Tuning a minibinder against a Campylobacterota beta-lactamase

The starting design is a helical minibinder of 90 residues, modelled against a mostly helical surface of a beta-lactamase from Campylobacterota. The target sequence may represent just one domain of that protein. Every structure and binding outcome described here is computed, not measured.

Target sequence: MKKFLLILPLLLFGADKPCTKCNLNKSQMKCEYYLIQKGDTSKAKECVFYADYLDQTKVYGKASWYYLLALKPKKAIEAAKKAIQMGENFAYEYLGDAYLILGDEEAAKKSYQLFKQKVGNTRFFIMHNFKVLSRIYNNFDAKKAEKMLQ

Starting binder: MSSDKDFDEALKKFKKKTVEVIEKFAKKNPELAEILKKQIEVVKETDDPDRIAAIGAYLSHKSPEAEEKFIKVWFGFGGSSEFYMRALNQ

Predicted complex (target, then binder):
């Protein structure tokens, strides 16, 4: 709480100028709106542009998630592995998600168990991600993914 | 990358709903009025979803009621859970 309060006023007040990355921010928000809110896979290109930018700038954890939204699970695996090497433990979920989409249930289960071990109690947010993925991937079984976390 | 009327209208609606959450919180917390007024200006002008997520996290740390209202607006637009979780954990 204390650290967050000190950081928040600086972020809000010091960053009130026009965004120099407006096309990137719009691509991110379009990706989220169409793939997360609407489940409209015909708009996956919005996710590709932003995911590629994140990958090129080495923001690998975010890149992995946006590659999943982009319908590119193999690229999501590559980005997730790089993120894990950098200590971004949330990427164990994305690794599991991508392996499950690709049918490698053994690797998916191992990845989800490492997520549980290293990240802890984020069940609400991971269940939300499973719901999103089950809408945009015909072969993503959210109930199986939930079992693998147990 | 093409222009998208549906998205532009959804973004305007999202920002309006976010401002309404902040305004209702400010009415109940007059000692925070100046900070919350500045947050409203940021929401209206920003193209950066990280800044909106940070505002939502601020509200969430102040009030469970404000958190519930912001979360509905954020995820109703399709906002990323990863961005929101990162903001909460800063």
């Amino acid at each position: 709480m204390k650290k967050f309060l000190l950081i928040l006023p600086l972020l809000l007040f010091g960053a009130d100028k026009p965004c120099t990355k407006c096309n990137l921010n719009k691509s991110q928000m379009k990706c989220e709106y169409y793939l997360i809110q609407k489940g409209d896979t015909s708009k996956a290109k919005e996710c590709v542009f932003y995911a590629d930018y994140l990958d090129q700038t080495k923001v690998y954890g975010k890149a992995s998630w946006y590659y999943l939204l982009a319908l590119k699970p193999k690229k999501a695996i590559e980005a997730a592995k790089k993120a894990i090497q950098m200590g971004e433990n949330f990427a164990y979920e994305y690794l599991g998600d991508a392996y499950l989409i690709l049918g490698d249930e053994e690797a998916a289960k191992k990845s989800y168990q490492l997520f549980k071990q290293k990240v802890g109690n984020t069940r609400f947010f991971i269940m939300h991600n499973f719901k999103v993925l089950s809408r945009i991937y015909n072969n993503f079984d959210a109930k199986k993914a939930e079992k693998m976390l147990q | 990358m093409s222009s998208d009327k549906d998205f532009d209208e959804a973004l305007k609606k999202f920002k309006k709903k976010t401002v309404e959450v902040i305004e209702k919180f400010a009415k109940k917390n007059p000692e925070l009025a100046e900070i919350l007024k500045k947050q409203i200006e940021v929401v209206k002008e920003t193209d950066d979803p990280d800044r909106i997520a940070a505002i939502g996290a601020y509200l969430s740390h102040k009030s469970p009621e404000a958190e519930e209202k912001f979360i509905k607006v954020w995820f109703g637009f399709g906002g990323s859970s990863e961005f929101y979780m990162r903001a909460l954990n800063q």

On the binder's first helix, F7, A10 and L11 cover a patch formed by target M29, K30 and Y33, while D4 hydrogen bonds to target Y34. Binder D47, in a loop, and P49, in helix 3, sit around target N25. Helix 4 lays F75 against target F125 and H128, and F77 against target M29 and Y33. Helix 5 adds packing around target F125, along with polar links to target E88, Y94 and N129.

Each round makes a mutation in the parent sequence, meaning the best design so far.

1. D47R reverses the charge of a binder loop residue that rests on target C22 and makes a backbone hydrogen bond to target N25. The variant is predicted to bind on par with the parent sequence, which stays in place. Arginine only grazes target N25 and M29. Either the old contacts matter little, or new ones elsewhere, such as binder I71 and F75 against target F124, make up for them.

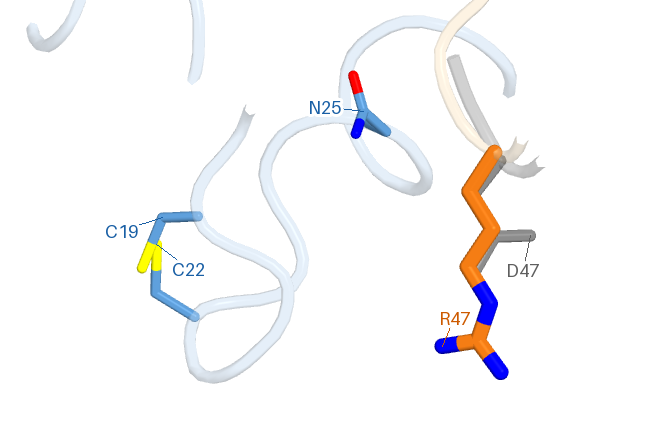
D47R near target C19, C22 and N25, with the old side chain in gray, the new one in orange and target residues in blue. Each close-up shows one of several predicted models, with close polar atoms joined by dashes; the text goes by what most predictions agree on, which may be fewer bonds.

2. Q90R changes the binder's last residue, which has no lasting contact with the target. When you put it into the binder, predicted affinity holds, and the mutation is not kept. Arginine finds no steady partner either, which probably explains the indifference.

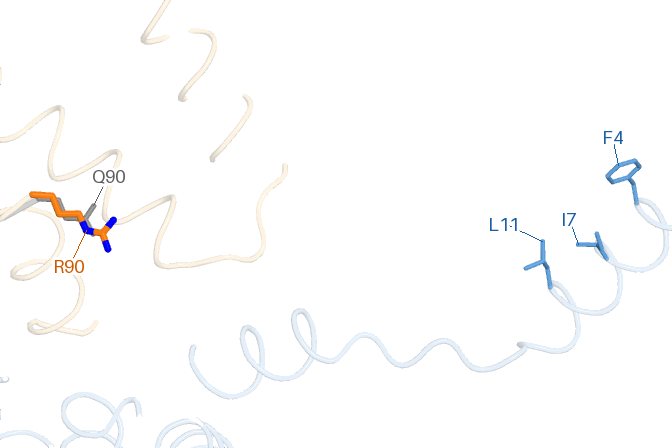
Q90R, shown with target F4, I7 and L11.

3. F77W enlarges the helix 4 ring that lies against target M29 and Y33. Carrying it, the binder is unchanged in predicted binding, so the parent sequence keeps F77. Tryptophan preserves the packing and adds a hydrogen bond to target E32, but binder E82 now sits near the like-charged target E88. The site appears to accept a larger aromatic without rewarding it.

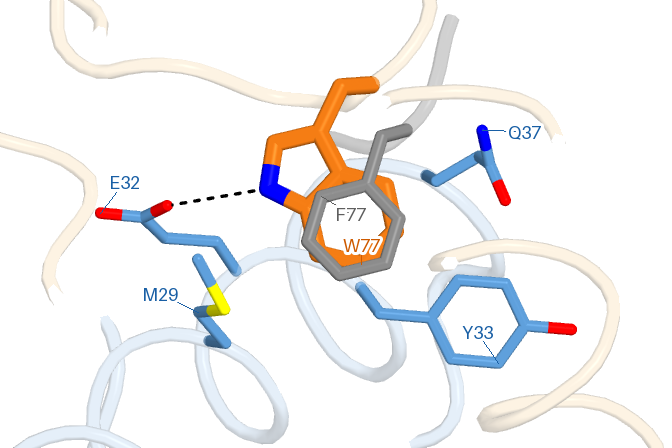
F77W among target M29, E32, Y33 and Q37.

4. R51K swaps one positive side chain for another at a helix 3 position with no steady target contact. Modelled binding is level with the parent sequence, and R51 stays. Lysine does not engage the target either, but the pose shifts. Among other changes, binder D48 gains a salt bridge to target K21 while binder R86 loses its own to target E88, a trade that may cancel out.

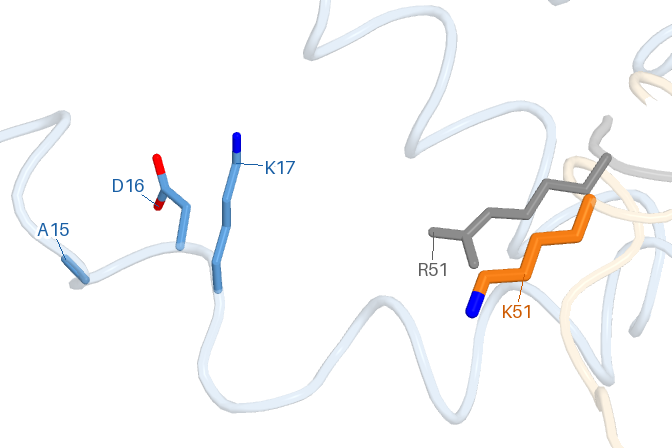
R51K, shown with target A15, D16 and K17.

5. F7Q puts a polar amide in place of the helix 1 ring that covers target M29, K30 and Y33. With this mutation in the binder, predicted affinity falls, and it is dropped. The variant cannot be placed reliably on the target, so its contacts are unknown. Plausibly, glutamine cannot replace the ring's broad nonpolar face.

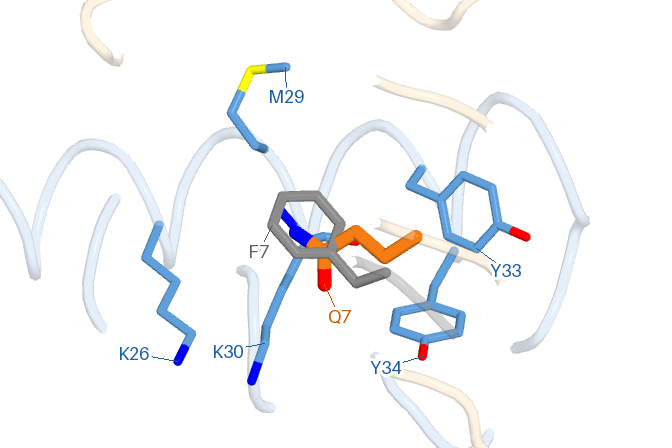
F7Q with target K26, M29, K30, Y33 and Y34.

6. D47Y returns to the loop aspartate beside target C22 and N25. With tyrosine there, the binder is expected to bind much as the parent sequence does, and D47 remains. The ring leans on target C22 and K26, and binder F14 reaches target M29. This packing may only compensate for the lost backbone hydrogen bond.

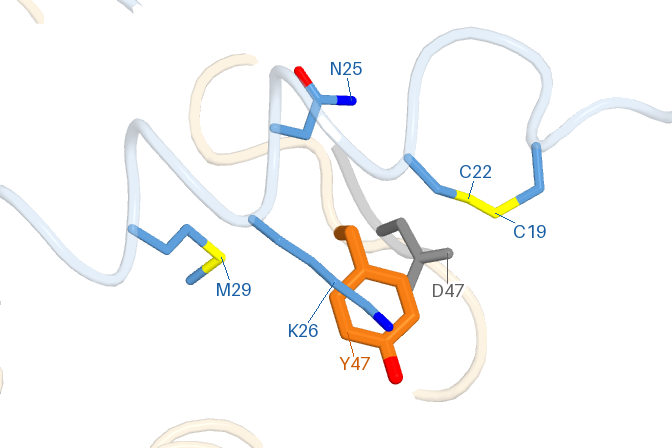
D47Y alongside target C19, C22, N25, K26 and M29.

7. D47E lengthens that same neighbor of target C22 and N25 while keeping its charge. The variant is computed to be about as tight as the parent sequence and is set aside. Glutamate retains the backbone hydrogen bond to target N25 but not the packing on C22. With acidic, basic and aromatic residues faring alike, this position looks permissive.

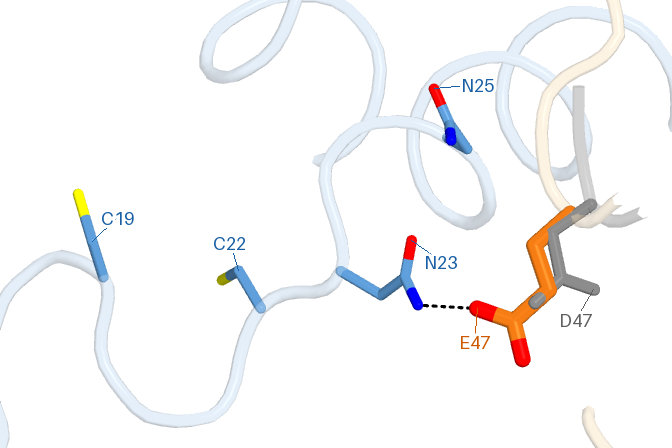
D47E near target C19, C22, N23 and N25.

8. F83M replaces a helix 5 ring, resting on target Q28 and K62, with a flexible nonpolar chain. When you make this swap, modelled affinity holds steady, and the parent sequence stands. Methionine merely brushes target Q28, E32 and K62, and binder P49 loses touch with Q28. The ring's packing therefore seems to be worth little.

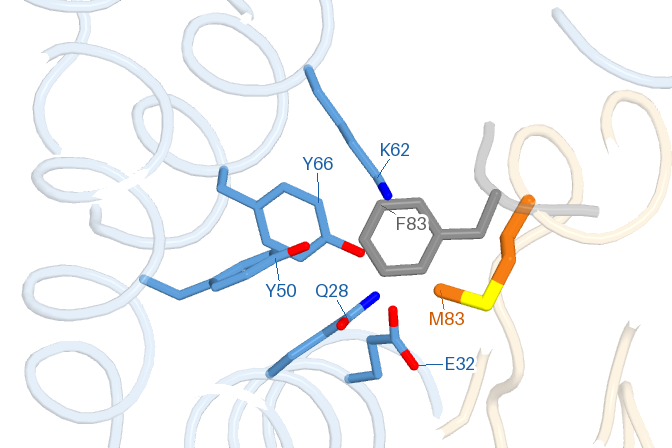
F83M among target Q28, E32, Y50, K62 and Y66.

9. A54M adds bulk at a helix 3 position that has no stable contact with the target. Carrying it, the binder is about the same in predicted binding, and alanine is retained. No dependable pose emerges, so contacts cannot explain this result.

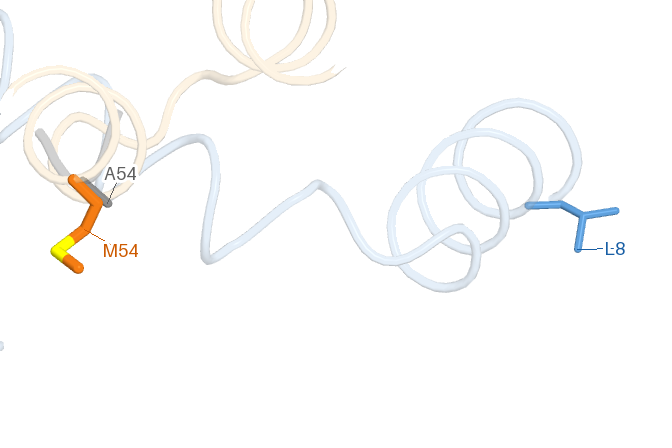
A54M, shown with target L8.

10. P49L replaces the helix 3 proline that sits against target N25, Q28 and M29. The variant is predicted to bind far more tightly and becomes the parent sequence. Leucine nestles against target Q28, M29 and E32, and the pose shifts. Binder D47 gives up its backbone hydrogen bond to target N25, while binder S80 gains hydrogen bonds to target E32 and W65. Leucine reaches farther than proline and frees the backbone from proline's ring, so the benefit may come from both local packing and the new seating.

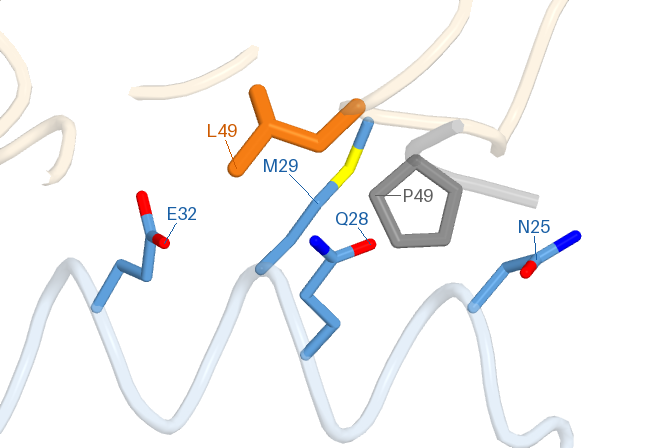
P49L with target N25, Q28, M29 and E32.

11. L11V shortens a helix 1 side chain that touches target M29. When you put it into the binder, predicted affinity rises sharply, and the mutation is carried forward. Valine still touches target M29, so the contacts do not explain the gain. A smaller residue might let the helix settle more comfortably, but that is a guess.

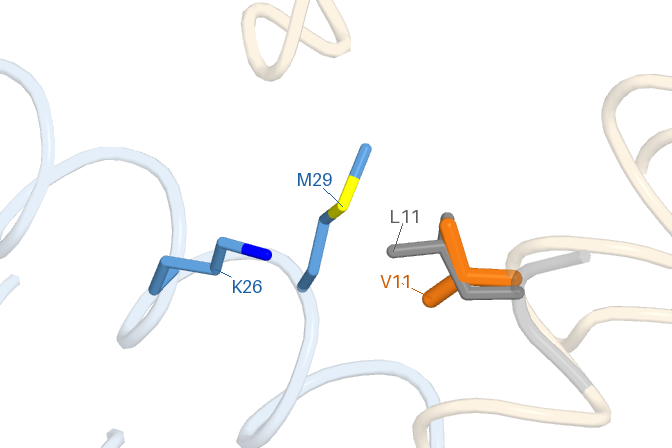
L11V beside target K26 and M29.

12. F77I exchanges the ring on target M29 and Y33 for a branched aliphatic side chain. With it, the binder is severely impaired in predicted binding, and F77 stays. There is no trustworthy pose to inspect. Since tryptophan is tolerated here, the likely problem is the loss of an aromatic ring's reach and flat surface.

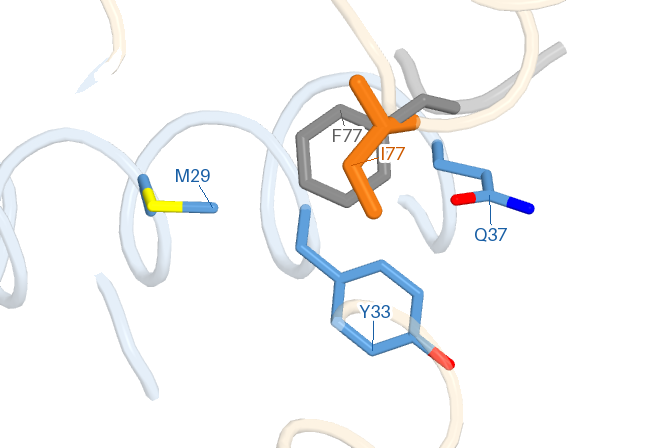
F77I with target M29, Y33 and Q37.

13. D48N removes the charge from a binder loop residue that only skims target N25 and Q28. Computed binding is on par with the parent sequence, which is left as it is. Asparagine settles against target N25 and binder M1 meets target S42, while binder E82 comes off target K62. These small changes appear to balance.

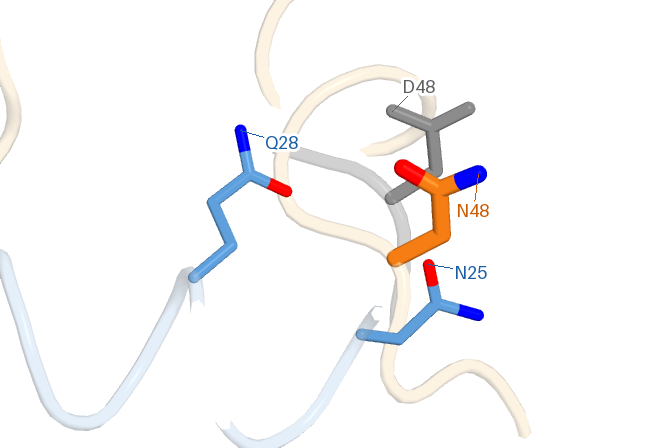
D48N beside target N25 and Q28.

14. F77V puts a small branched residue in place of the phenylalanine lying on target M29 and Y33. Once it is in the binder, predicted affinity falls steeply, and the mutation is discarded. Valine makes only glancing contact with target Q37, and binder D47 loses its packing on target K26. As with isoleucine, being hydrophobic seems insufficient at this position.

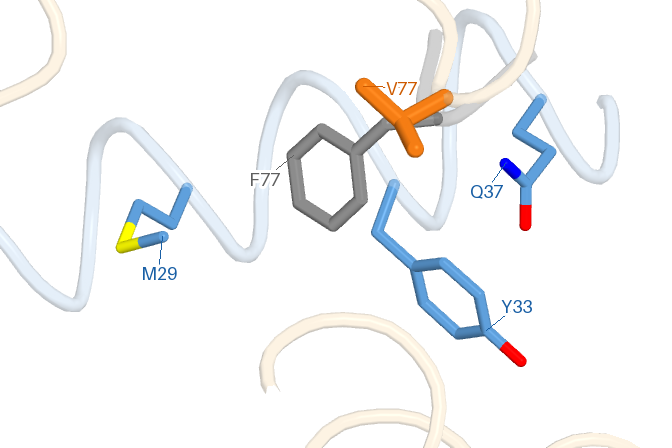
F77V with target M29, Y33 and Q37.

15. D6Y places a ring on helix 1, where the aspartate has only marginal contact with target Y33. Carrying it, the binder is weaker in modelled binding than the parent sequence, so D6 is kept. Tyrosine engages target Y33 no better, and binder D4 loses its hydrogen bond to target Y34. The added bulk may disturb the start of the helix while offering nothing in return.

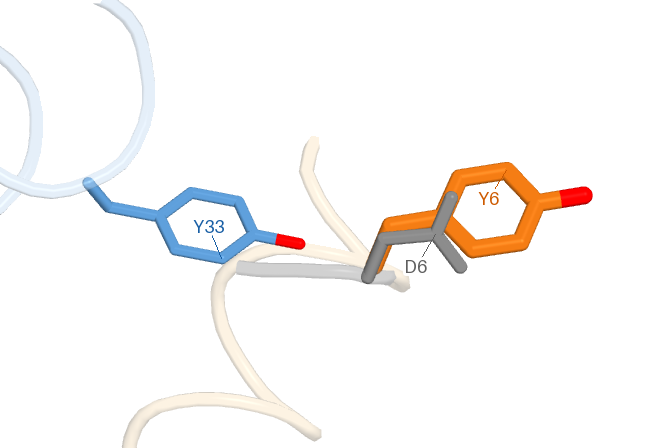
D6Y near target Y33.

16. F83T puts a small hydroxyl-bearing residue in place of the helix 5 ring, which now lies against target K62 and Y66. The variant is predicted to bind more tightly and takes over as the parent sequence. Threonine hydrogen bonds to target Y66. Methionine made no difference here, albeit in an earlier parent, which suggests that the polar bond matters more than simply removing the ring.

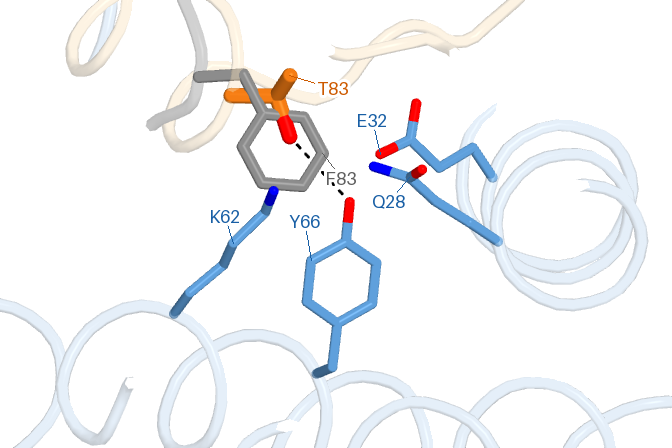
F83T among target Q28, E32, K62 and Y66.

17. F7N substitutes a short amide for the helix 1 ring, which now spans target M29, K30, Y33 and Y34. When you introduce it, expected affinity drops, and the parent sequence keeps F7. Asparagine still meets target K30, Y33 and Y34 but misses M29, and extra packing by binder D4 does not make up the difference. Together with F7Q, this points to a need for a large nonpolar side chain.

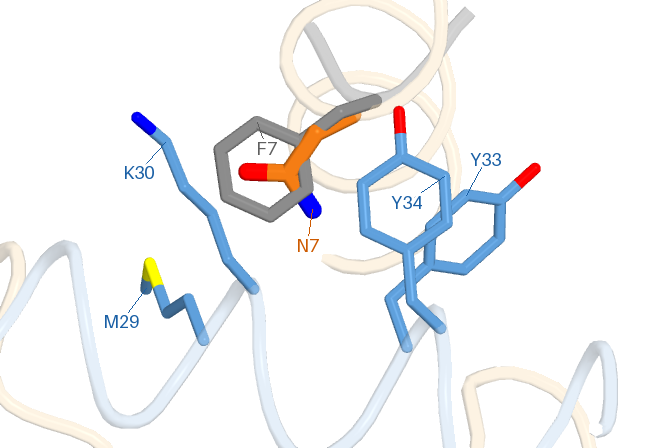
F7N with target M29, K30, Y33 and Y34, the old binder overlaid on the new pose.

18. S80E adds length and charge to a loop serine that lies against target E32, makes a backbone hydrogen bond to it and also hydrogen bonds to target W65. Bearing this mutation, the binder is greatly impaired in predicted binding, and serine stays. Glutamate presses against target W65 and Y66, but the hydrogen bonds are gone and its charge sits close to target E32. Binder E82 also nears target E88, and binder D50 loses its hydrogen bond to target Q28. Repulsion and lost polar bonds probably share the blame.

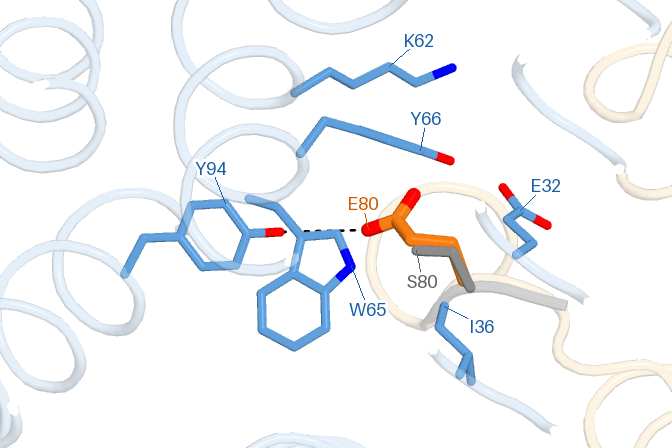
S80E among target E32, I36, K62, W65, Y66 and Y94.

19. D48N comes up again, now in a parent sequence that carries T83 and rests D48 on target N25. The variant is predicted to bind about equally well and is not adopted. Asparagine keeps the same contact, suggesting that the charge here is dispensable.

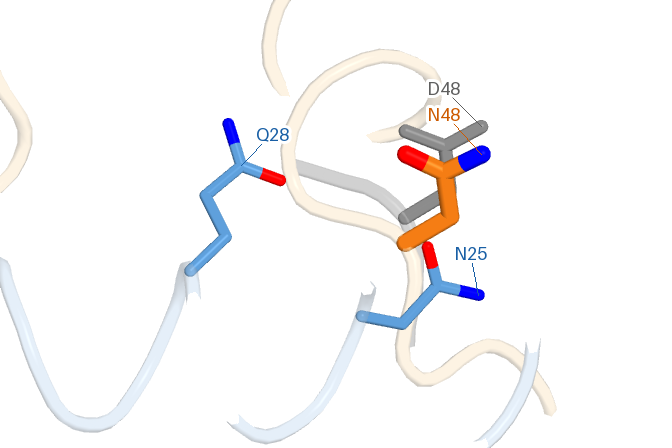
D48N next to target N25 and Q28.

The best design overall carries L11V, P49L and F83T. It has a confidently modelled interface and is predicted to bind far better than the starting design.

Final binder: MSSDKDFDEAVKKFKKKTVEVIEKFAKKNPELAEILKKQIEVVKETDDLDRIAAIGAYLSHKSPEAEEKFIKVWFGFGGSSETYMRALNQ

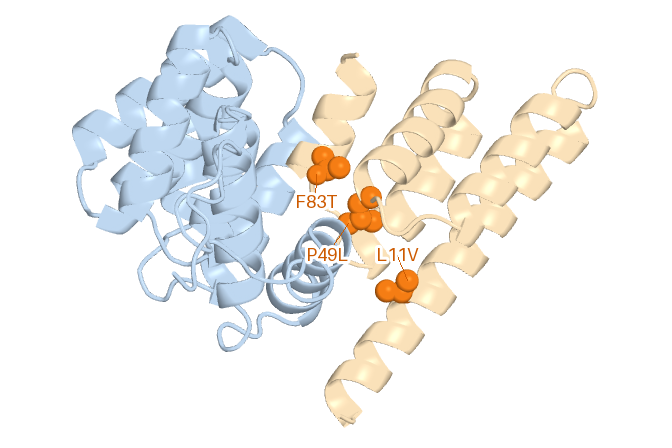
The whole final complex, with the target in pale blue, the binder in pale orange and the side chains that differ from the start as orange spheres.

So what does this target want from a binder? The predictions favor well-fitted nonpolar cover for the target helix that bears M29 and Y33. On the binder, that means phenylalanine at position 7, an aromatic ring at 77, leucine over proline at 49 and the compact valine over leucine at 11. A second patch, around target F124 and F125, is covered by binder I71, F75, Y84 and M85, although no mutation tests those positions.

Between these patches, the predictions favor small residues that can hydrogen bond: binder S80 for target E32 and W65, and binder T83 for target Y66. The final model also has salt bridges from binder D47, D50 and R86 to target K26, K62 and E88, respectively, though their individual worth is not established. The substitutions tried at binder positions 47, 48, 51, 54 and 90 make little predicted difference.

The binder changes that the predictions argue against are polar amides at 7, tyrosine at 6 and, most strongly, branched aliphatic residues at 77 or a glutamate at 80, next to the target's own acidic E32.